How can a small protein grip a surface where charged, polar and oily groups lie side by side? Covering nonpolar atoms is generally favorable, but polar groups stripped of water need new partners. That is the problem posed by this site on a heme-degrading domain-containing protein from Actinomycetota.

Target sequence: MTTTGGYTSEGLRGESDSLVLSRFSLADALRLGRIATDLAIERGLPVLIEIRLGQRVAYRAALPGTTADNDEWLRRKFQVVSRFEQSTLAVRVEHEEKGRTFNDATGLPESEYAAHGGGWPLMVEGVGFVGMFGVSGLPQVADHQLIVESLGLYLAGQN

The starting design, a 63-residue minibinder, meets it with two helices and a C-terminal loop.

Starting sequence: MRIKFKDLDGKEVEIDMDYEELLAFIKAVRKSGDPAAAEIMKKVITAFFKAYLKLRKDDDDYH

A model of the two together, with the target as the first chain:
């Protein structure tokens, strides 16, 4: 059985467990967003980056090379994150392991839900789901990996 | 996967690390609270994803 990027649900759960936050304020969102943006600029990546705290856009950077299509993709990735409180890649891989696509298995329309790497639930220890971090513009595994790399660097610099 | 980075003294270090090991390393460093380990963590993370992106050739989905 082949999954996107060769990921497994077990591996993606470990990923999520390793990147739970201790806190997440507007100041934290600014720091995380700037880390992701700096990486993207340094590497010449045409990505849209967005962080929400609750329902509120706390950080957004639309880098050169993106279009409104990226906004639409990110909206649909965020629909998955907010509904399932898992990374979009984890949701995708979970269904692939069962031999189905996310949309077929759930009945949710592709026009509103995109289970493609690049959406991430911001989880705070002792609180739970507090917001979302998304990237659109690269192949989906690369979108996901930019999120993970950014979170790792953010956590290394925290306090 | 083989990654290469400079330690705090500027000396080049080369190690083999897979994705599970990276995640375990992040978790361990976070629990330690050690600022020096955190600085090494930044270097390891950057080196890991640089090497990982170099190995990637193809992805069917583009978003």
């Amino acid at each position: 059985m082949t999954t996107t990027g060769g990921y497994t649900s077990e591996g993606l759960r470990g990923e999520s467990d390793s990147l739970v936050l201790s806190r997440f304020s507007l100041a934290d969102a600014l720091r995380l967003g700037r880390i992701a943006t700096d990486l993207a600029i340094e590497r010449g990546l045409p990505v849209l980056i967005e962080i929400r705290l609750g329902q509120r856009v706390a950080y957004r950077a639309a880098l050169p090379g993106t279009t409104a299509d990226n906004d639409e993709w990110l909206r649909r990735k965020f629909q998955v994150v907010s509904r399932f409180e898992q990374s979009t890649l984890a949701v995708r891989v979970e269904h692939e392991e069962k031999g189905r696509t996310f949309n077929d298995a759930t009945g949710l329309p592709e026009s509103e839900y995109a289970a493609h790497g690049g959406g991430w639930p911001l989880m705070v220890e002792g609180v739970g789901f507090v917001g979302m971090f998304g990237v659109s513009g690269l192949p989906q595994v690369a979108d996901h990996q930019l999120i993970v790399e950014s979170l790792g660097l953010y956590l290394a610099g925290q306090n | 996967m083989r990654i290469k980075f400079k330690d705090l003294d500027g000396k080049e270090v080369e190690i083999d690390m897979d994705y599970e090991e990276l995640l375990a390393f992040i978790k361990a460093v976070r629990k330690s609270g050690d600022p020096a380990a955190a600085e090494i963590m930044k270097k390891v993370i950057t080196a890991f994803f640089k090497a990982y992106l170099k190995l990637r050739k193809d992805d069917d989905d583009y978003h």

All structures and binding effects described here are computed, not measured. Each trial mutates the parent sequence, meaning the best binder so far, and is compared with it. A mutation is carried forward only where stated.

## Trial 1: Arg56Tyr

If you try Arg56Tyr in the binder, what outcome do you anticipate? A decline in predicted binding. In the terminal loop, arginine rests against target Val141. Tyrosine keeps that contact and hydrogen-bonds to the backbone of target Gly5, but binder Asp59 leaves target Pro139. The new bond apparently cannot replace what arginine offers.

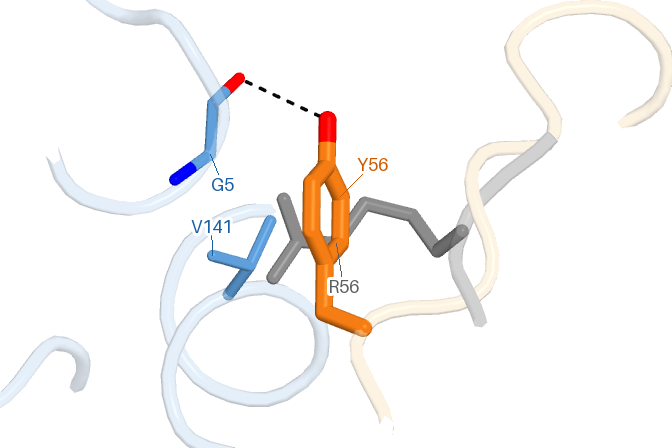
Arg56Tyr near target Gly5 and Val141, with the old binder laid onto the new pose (old side chain gray, new orange, target residues blue). Each close-up shows one of several predicted models, with close polar atoms joined by dashes; a bond that most other predictions lack is treated as absent in the text.

## Trial 2: Ile45Ala

In which direction does Ile45Ala push predicted binding? Sharply downward. Isoleucine in the second helix lies against target Glu149, Gly152 and Leu153. With alanine no reliable pose emerges, probably because a methyl group cannot cover this patch.

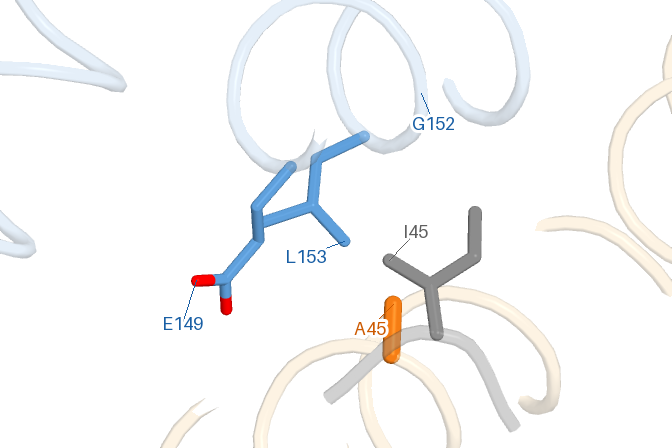
Ile45Ala with target Glu149, Gly152 and Leu153.

## Trial 3: Tyr19Phe

Does Tyr19Phe reduce the binder's predicted affinity? Yes, it does. This first-helix tyrosine touches target Tyr7 and hydrogen-bonds to target Glu15. Phenylalanine contacts target Glu15 and Val148 but has no hydroxyl to donate that bond, a likely cost, although other contacts also shift.

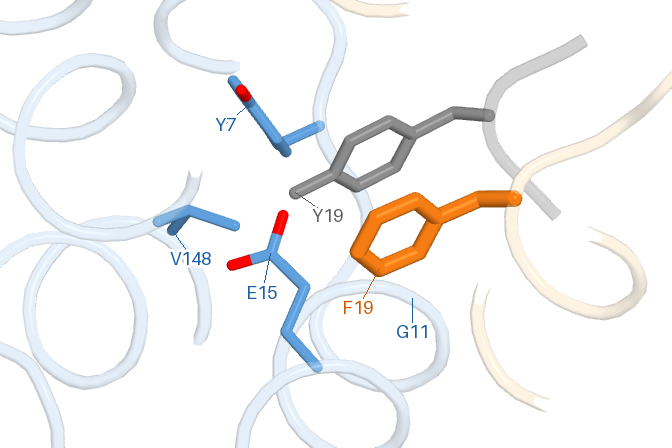
Tyr19Phe with target Tyr7, Glu15 and Val148.

## Trial 4: Leu23Trp

What would you expect from Leu23Trp? A large decline in modelled binding. Leucine in the first helix meets target Glu15 and Ser18, whereas tryptophan spans target Ser18, Leu19, Val148 and Gly152. Binder Arg30 trades its hydrogen bonds to the target backbone at Ser18 and Val20 for one at Leu155, suggesting that the bulky ring unseats the helix.

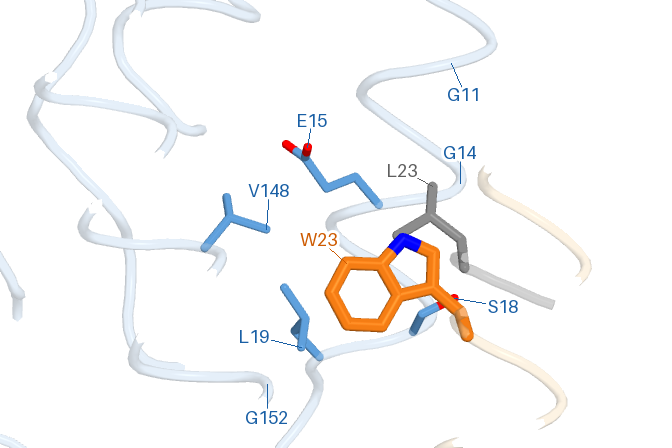
Leu23Trp with target Glu15, Ser18, Leu19, Val148 and Gly152.

## Trial 5: Thr46Asn

Which way does Thr46Asn move computed binding? Far downward. Threonine only grazes target Glu149 and Leu153, yet asparagine leaves the binder without a dependable placement. Those light contacts explain little; asparagine may suit the second helix poorly.

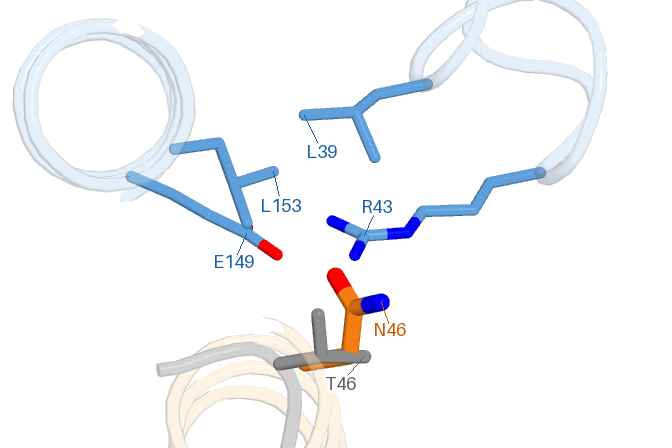
Thr46Asn with target Leu39, Arg43, Glu149 and Leu153.

## Trial 6: Tyr62Glu

Does Tyr62Glu lower predicted affinity? No, it stays about the same. The loop tyrosine lies against target Leu138 and Pro139, which glutamate merely brushes. Binder His63 gains target Gly137 while losing target His116 and Ser136, so the tail seems able to rearrange at little cost.

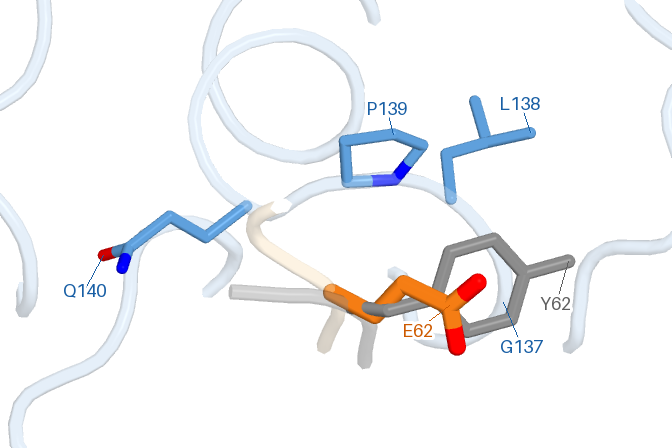
Tyr62Glu with target Gly137, Leu138, Pro139 and Gln140.

## Trial 7: Lys27Leu

If you try Lys27Leu, what happens to binding? It is predicted to decline. Either side chain on the first helix scarcely reaches target Ser18, and binder Asp59 loses target Pro139. The local contacts offer no explanation, though lysine's charge may complement the acidic target helix nearby.

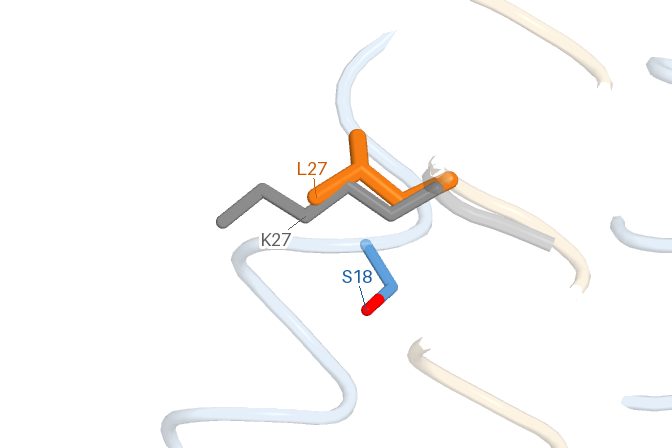
Lys27Leu beside target Ser18.

## Trial 8: Leu23Gly

In which direction does Leu23Gly push modelled binding? Steeply downward, with no convincing pose. Glycine removes the side chain that meets target Glu15 and Ser18, and it tends to loosen helices. Together with tryptophan's result, this suggests that the position needs intermediate bulk.

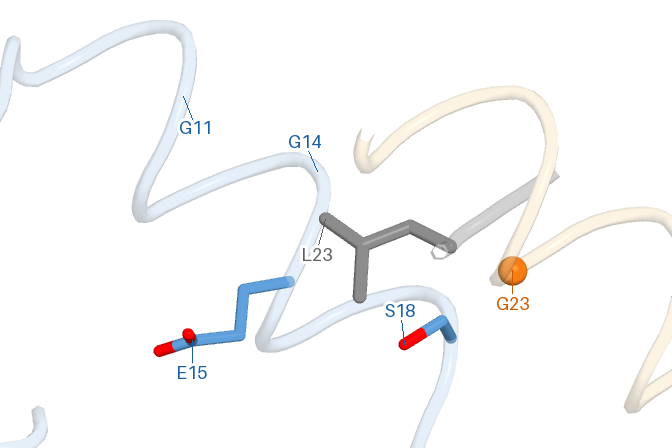
Leu23Gly with target Gly11, Gly14, Glu15 and Ser18.

## Trial 9: Ala38Thr

Does Ala38Thr reduce expected affinity? Yes, greatly. Alanine in the second helix just reaches target Ala156, and with threonine the complex has no trustworthy arrangement. A branched side chain may crowd this spot or destabilize the helix.

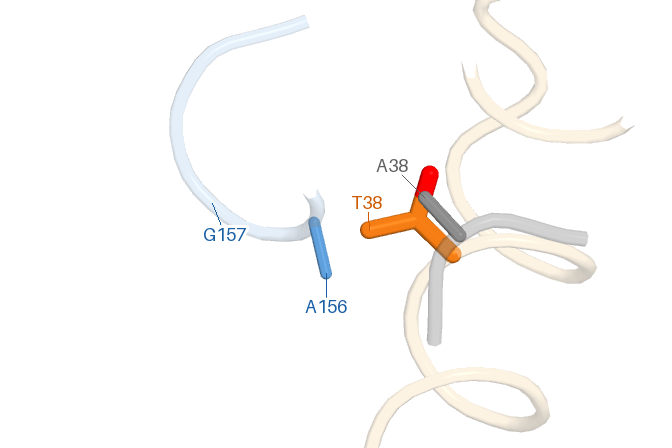
Ala38Thr with target Ala156 and Gly157.

## Trial 10: Lys27Glu

What outcome do you anticipate for Lys27Glu? A large predicted decline. Glutamate, like lysine, only skims target Ser18, but binder Arg30 loses its hydrogen bond to the backbone of target Val20. Reversing the charge costs more than removing it, consistent with repulsion from target acids such as Glu15 and Asp17.

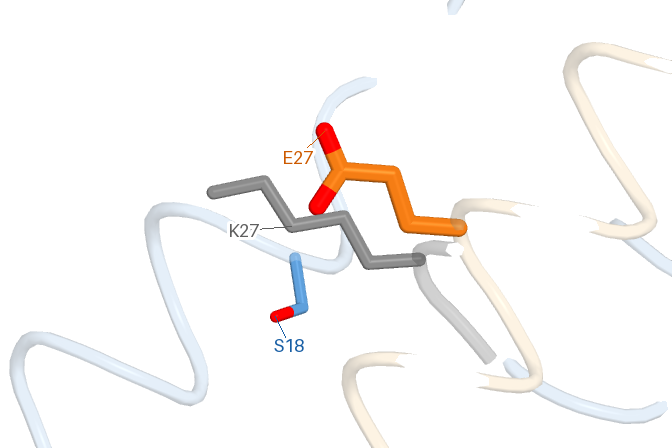
Lys27Glu beside target Ser18.

## Trial 11: Lys42Leu

Where does Lys42Leu send predicted binding? Downward. Lysine in the second helix contacts target Leu153 and Ala156, while leucine keeps only the latter. Lysine's long hydrocarbon stem probably supplies reach that leucine lacks.

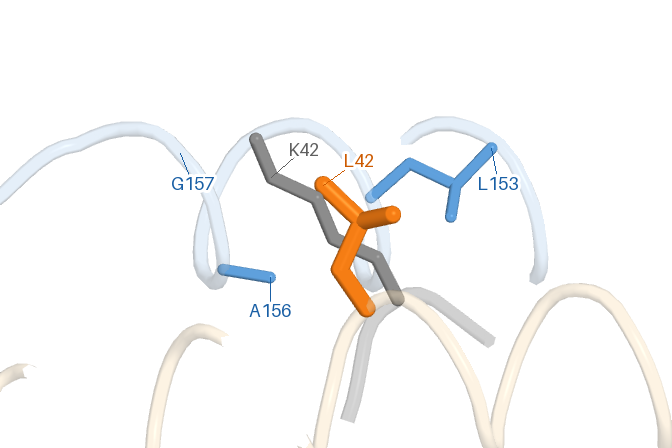
Lys42Leu with target Leu153, Ala156 and Gly157.

## Trial 12: Ile26Thr

Does Ile26Thr weaken computed affinity? Yes, severely, and the binder's placement becomes uncertain. Isoleucine hardly touches target Ser18, so direct contact does not account for the loss. This first-helix residue may instead support the binder's own fold.

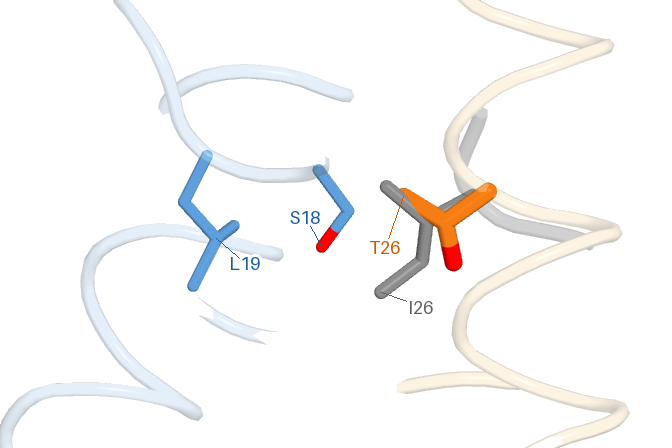
Ile26Thr with target Ser18 and Leu19.

## Trial 13: Ile45Arg

If you try Ile45Arg, what should follow? A steep fall in predicted binding. Isoleucine's fit against target Glu149, Gly152 and Leu153 gives way to an unreliable pose, even though arginine could in principle pair with the glutamate. Alongside alanine's result, this points to a need for snug nonpolar packing.

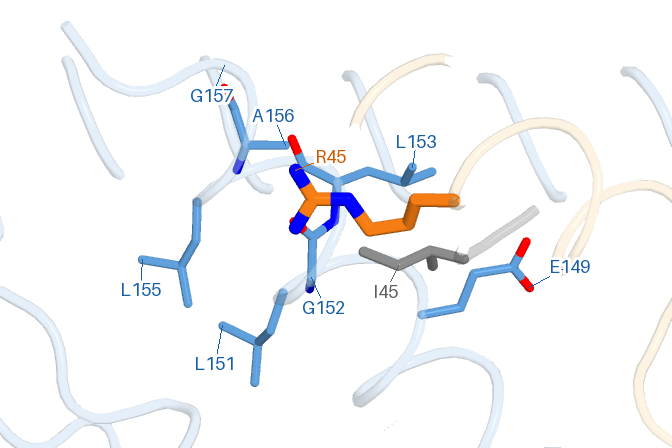
Ile45Arg laid onto the earlier design's pose, with target Glu149, Gly152, Leu153 and their neighbors.

## Trial 14: Leu53Arg

In which direction does Leu53Arg push predicted binding? Upward. Leucine in the second helix makes only glancing contact with target Arg43 and Gln145. Arginine lies against target Arg43 and forms a salt bridge with target Glu149, which plausibly outweighs having two positive charges close together. Among other shifts, binder Arg56 gains a hydrogen bond to target Gln145, while binder Asp61 loses a backbone bond to target Gln140. Leu53Arg joins the parent sequence.

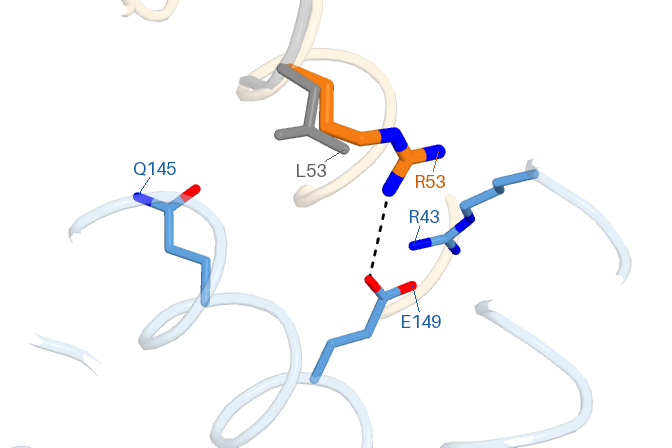
Leu53Arg with target Arg43, Gln145 and Glu149.

## Trial 15: Tyr19Trp

Does Tyr19Trp reduce the modelled affinity of this new parent sequence? Yes, it does. Tryptophan touches target Glu15 and Val148 but loses tyrosine's hydrogen bond to the glutamate. Phenylalanine behaves likewise, strengthening the case that a well-placed hydroxyl matters.

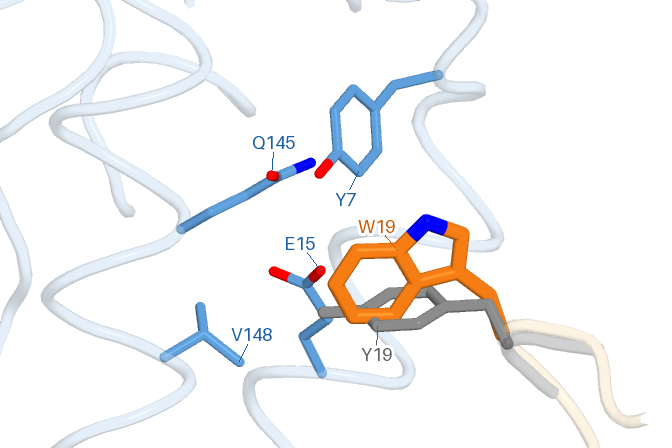
Tyr19Trp with target Tyr7, Glu15, Gln145 and Val148.

## Trial 16: Arg56Ser

What would you anticipate from Arg56Ser? A decline in computed binding. Arginine now contacts target Val141 and Ala142 and hydrogen-bonds to target Gln145. Serine only grazes that glutamine and seems too short to bridge the gap.

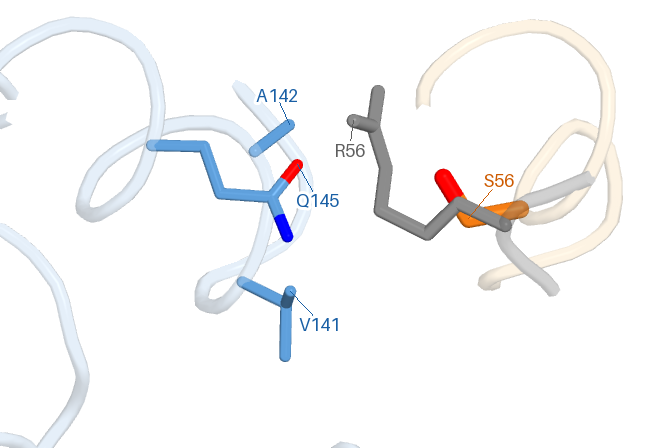
Arg56Ser with target Val141, Ala142 and Gln145.

## Trial 17: Asp34Ser

Which way does Asp34Ser move predicted binding? Upward. In the loop between the helices, neither residue has lasting contact with the target, though binder Lys27 now settles against target Ser18. The effect is presumably indirect, through loop shape or reduced negative charge. Asp34Ser is carried forward alongside Leu53Arg.

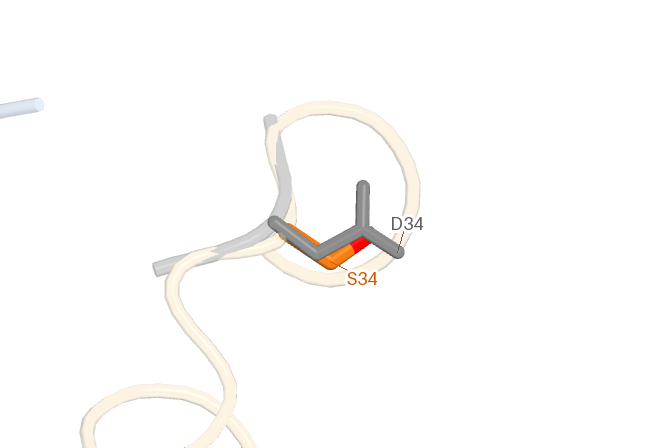
Asp34Ser, with no target residue close enough to draw.

## Trial 18: Asp59Tyr

Does Asp59Tyr reduce predicted affinity? No, it is essentially unchanged. Neither side chain holds a persistent target contact from this loop position. Binder Lys27 and Tyr62 lose touch with target Ser18 and Gly137, respectively, at no evident cost. The parent sequence keeps aspartate.

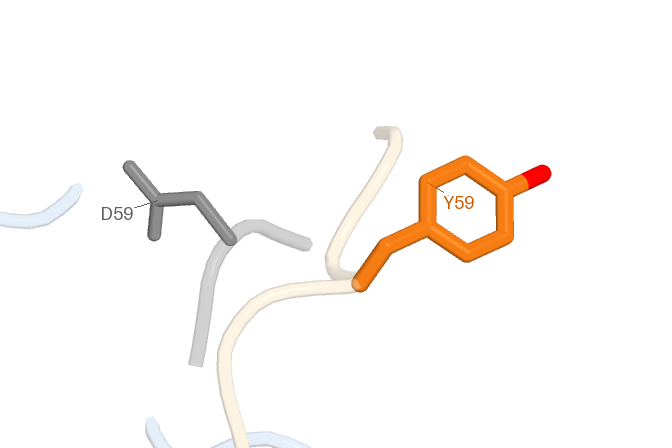
Asp59Tyr with the old binder laid onto the new pose and no target residue near enough to draw.

## What the target wants

Which design comes out best? The one carrying Asp34Ser/Leu53Arg, which has a confidently modelled interface and is predicted to bind far better than the start.

Final sequence: MRIKFKDLDGKEVEIDMDYEELLAFIKAVRKSGSPAAAEIMKKVITAFFKAYRKLRKDDDDYH

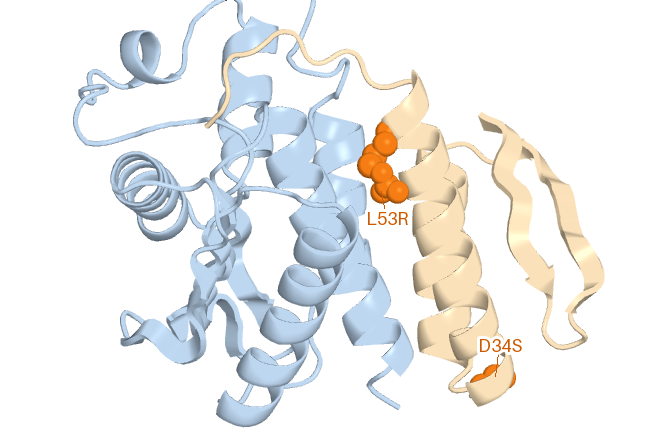
The final complex, with the target pale blue, the binder pale orange and the Asp34Ser/Leu53Arg side chains as orange spheres.

What do the predictions favor? On the binder's second helix, they favor medium-sized, nonpolar Ile45 against target Gly152 and Leu153, flanked by small Ala38, long Lys42 and Thr46. Binder Met41, Phe49 and Tyr52 extend this face, although no trial tests them. Farther along, arginines at binder positions 53 and 56 reach target Glu149 and Gln145.

On the binder's first helix, the preferences are Tyr19 for its hydrogen bond to target Glu15, moderate nonpolar bulk at 23 and 26, and lysine at 27, with binder Arg30 still bonded to the target backbone. Serine is favored over aspartate at binder position 34, while 59 and 62 tolerate the mutations tried.

What do they argue against? In the binder, avoid much smaller or larger side chains at 23 and 45, threonine at 26 or 38, asparagine at 46, negative charge at 27, and rings at 19 that give up the hydrogen bond.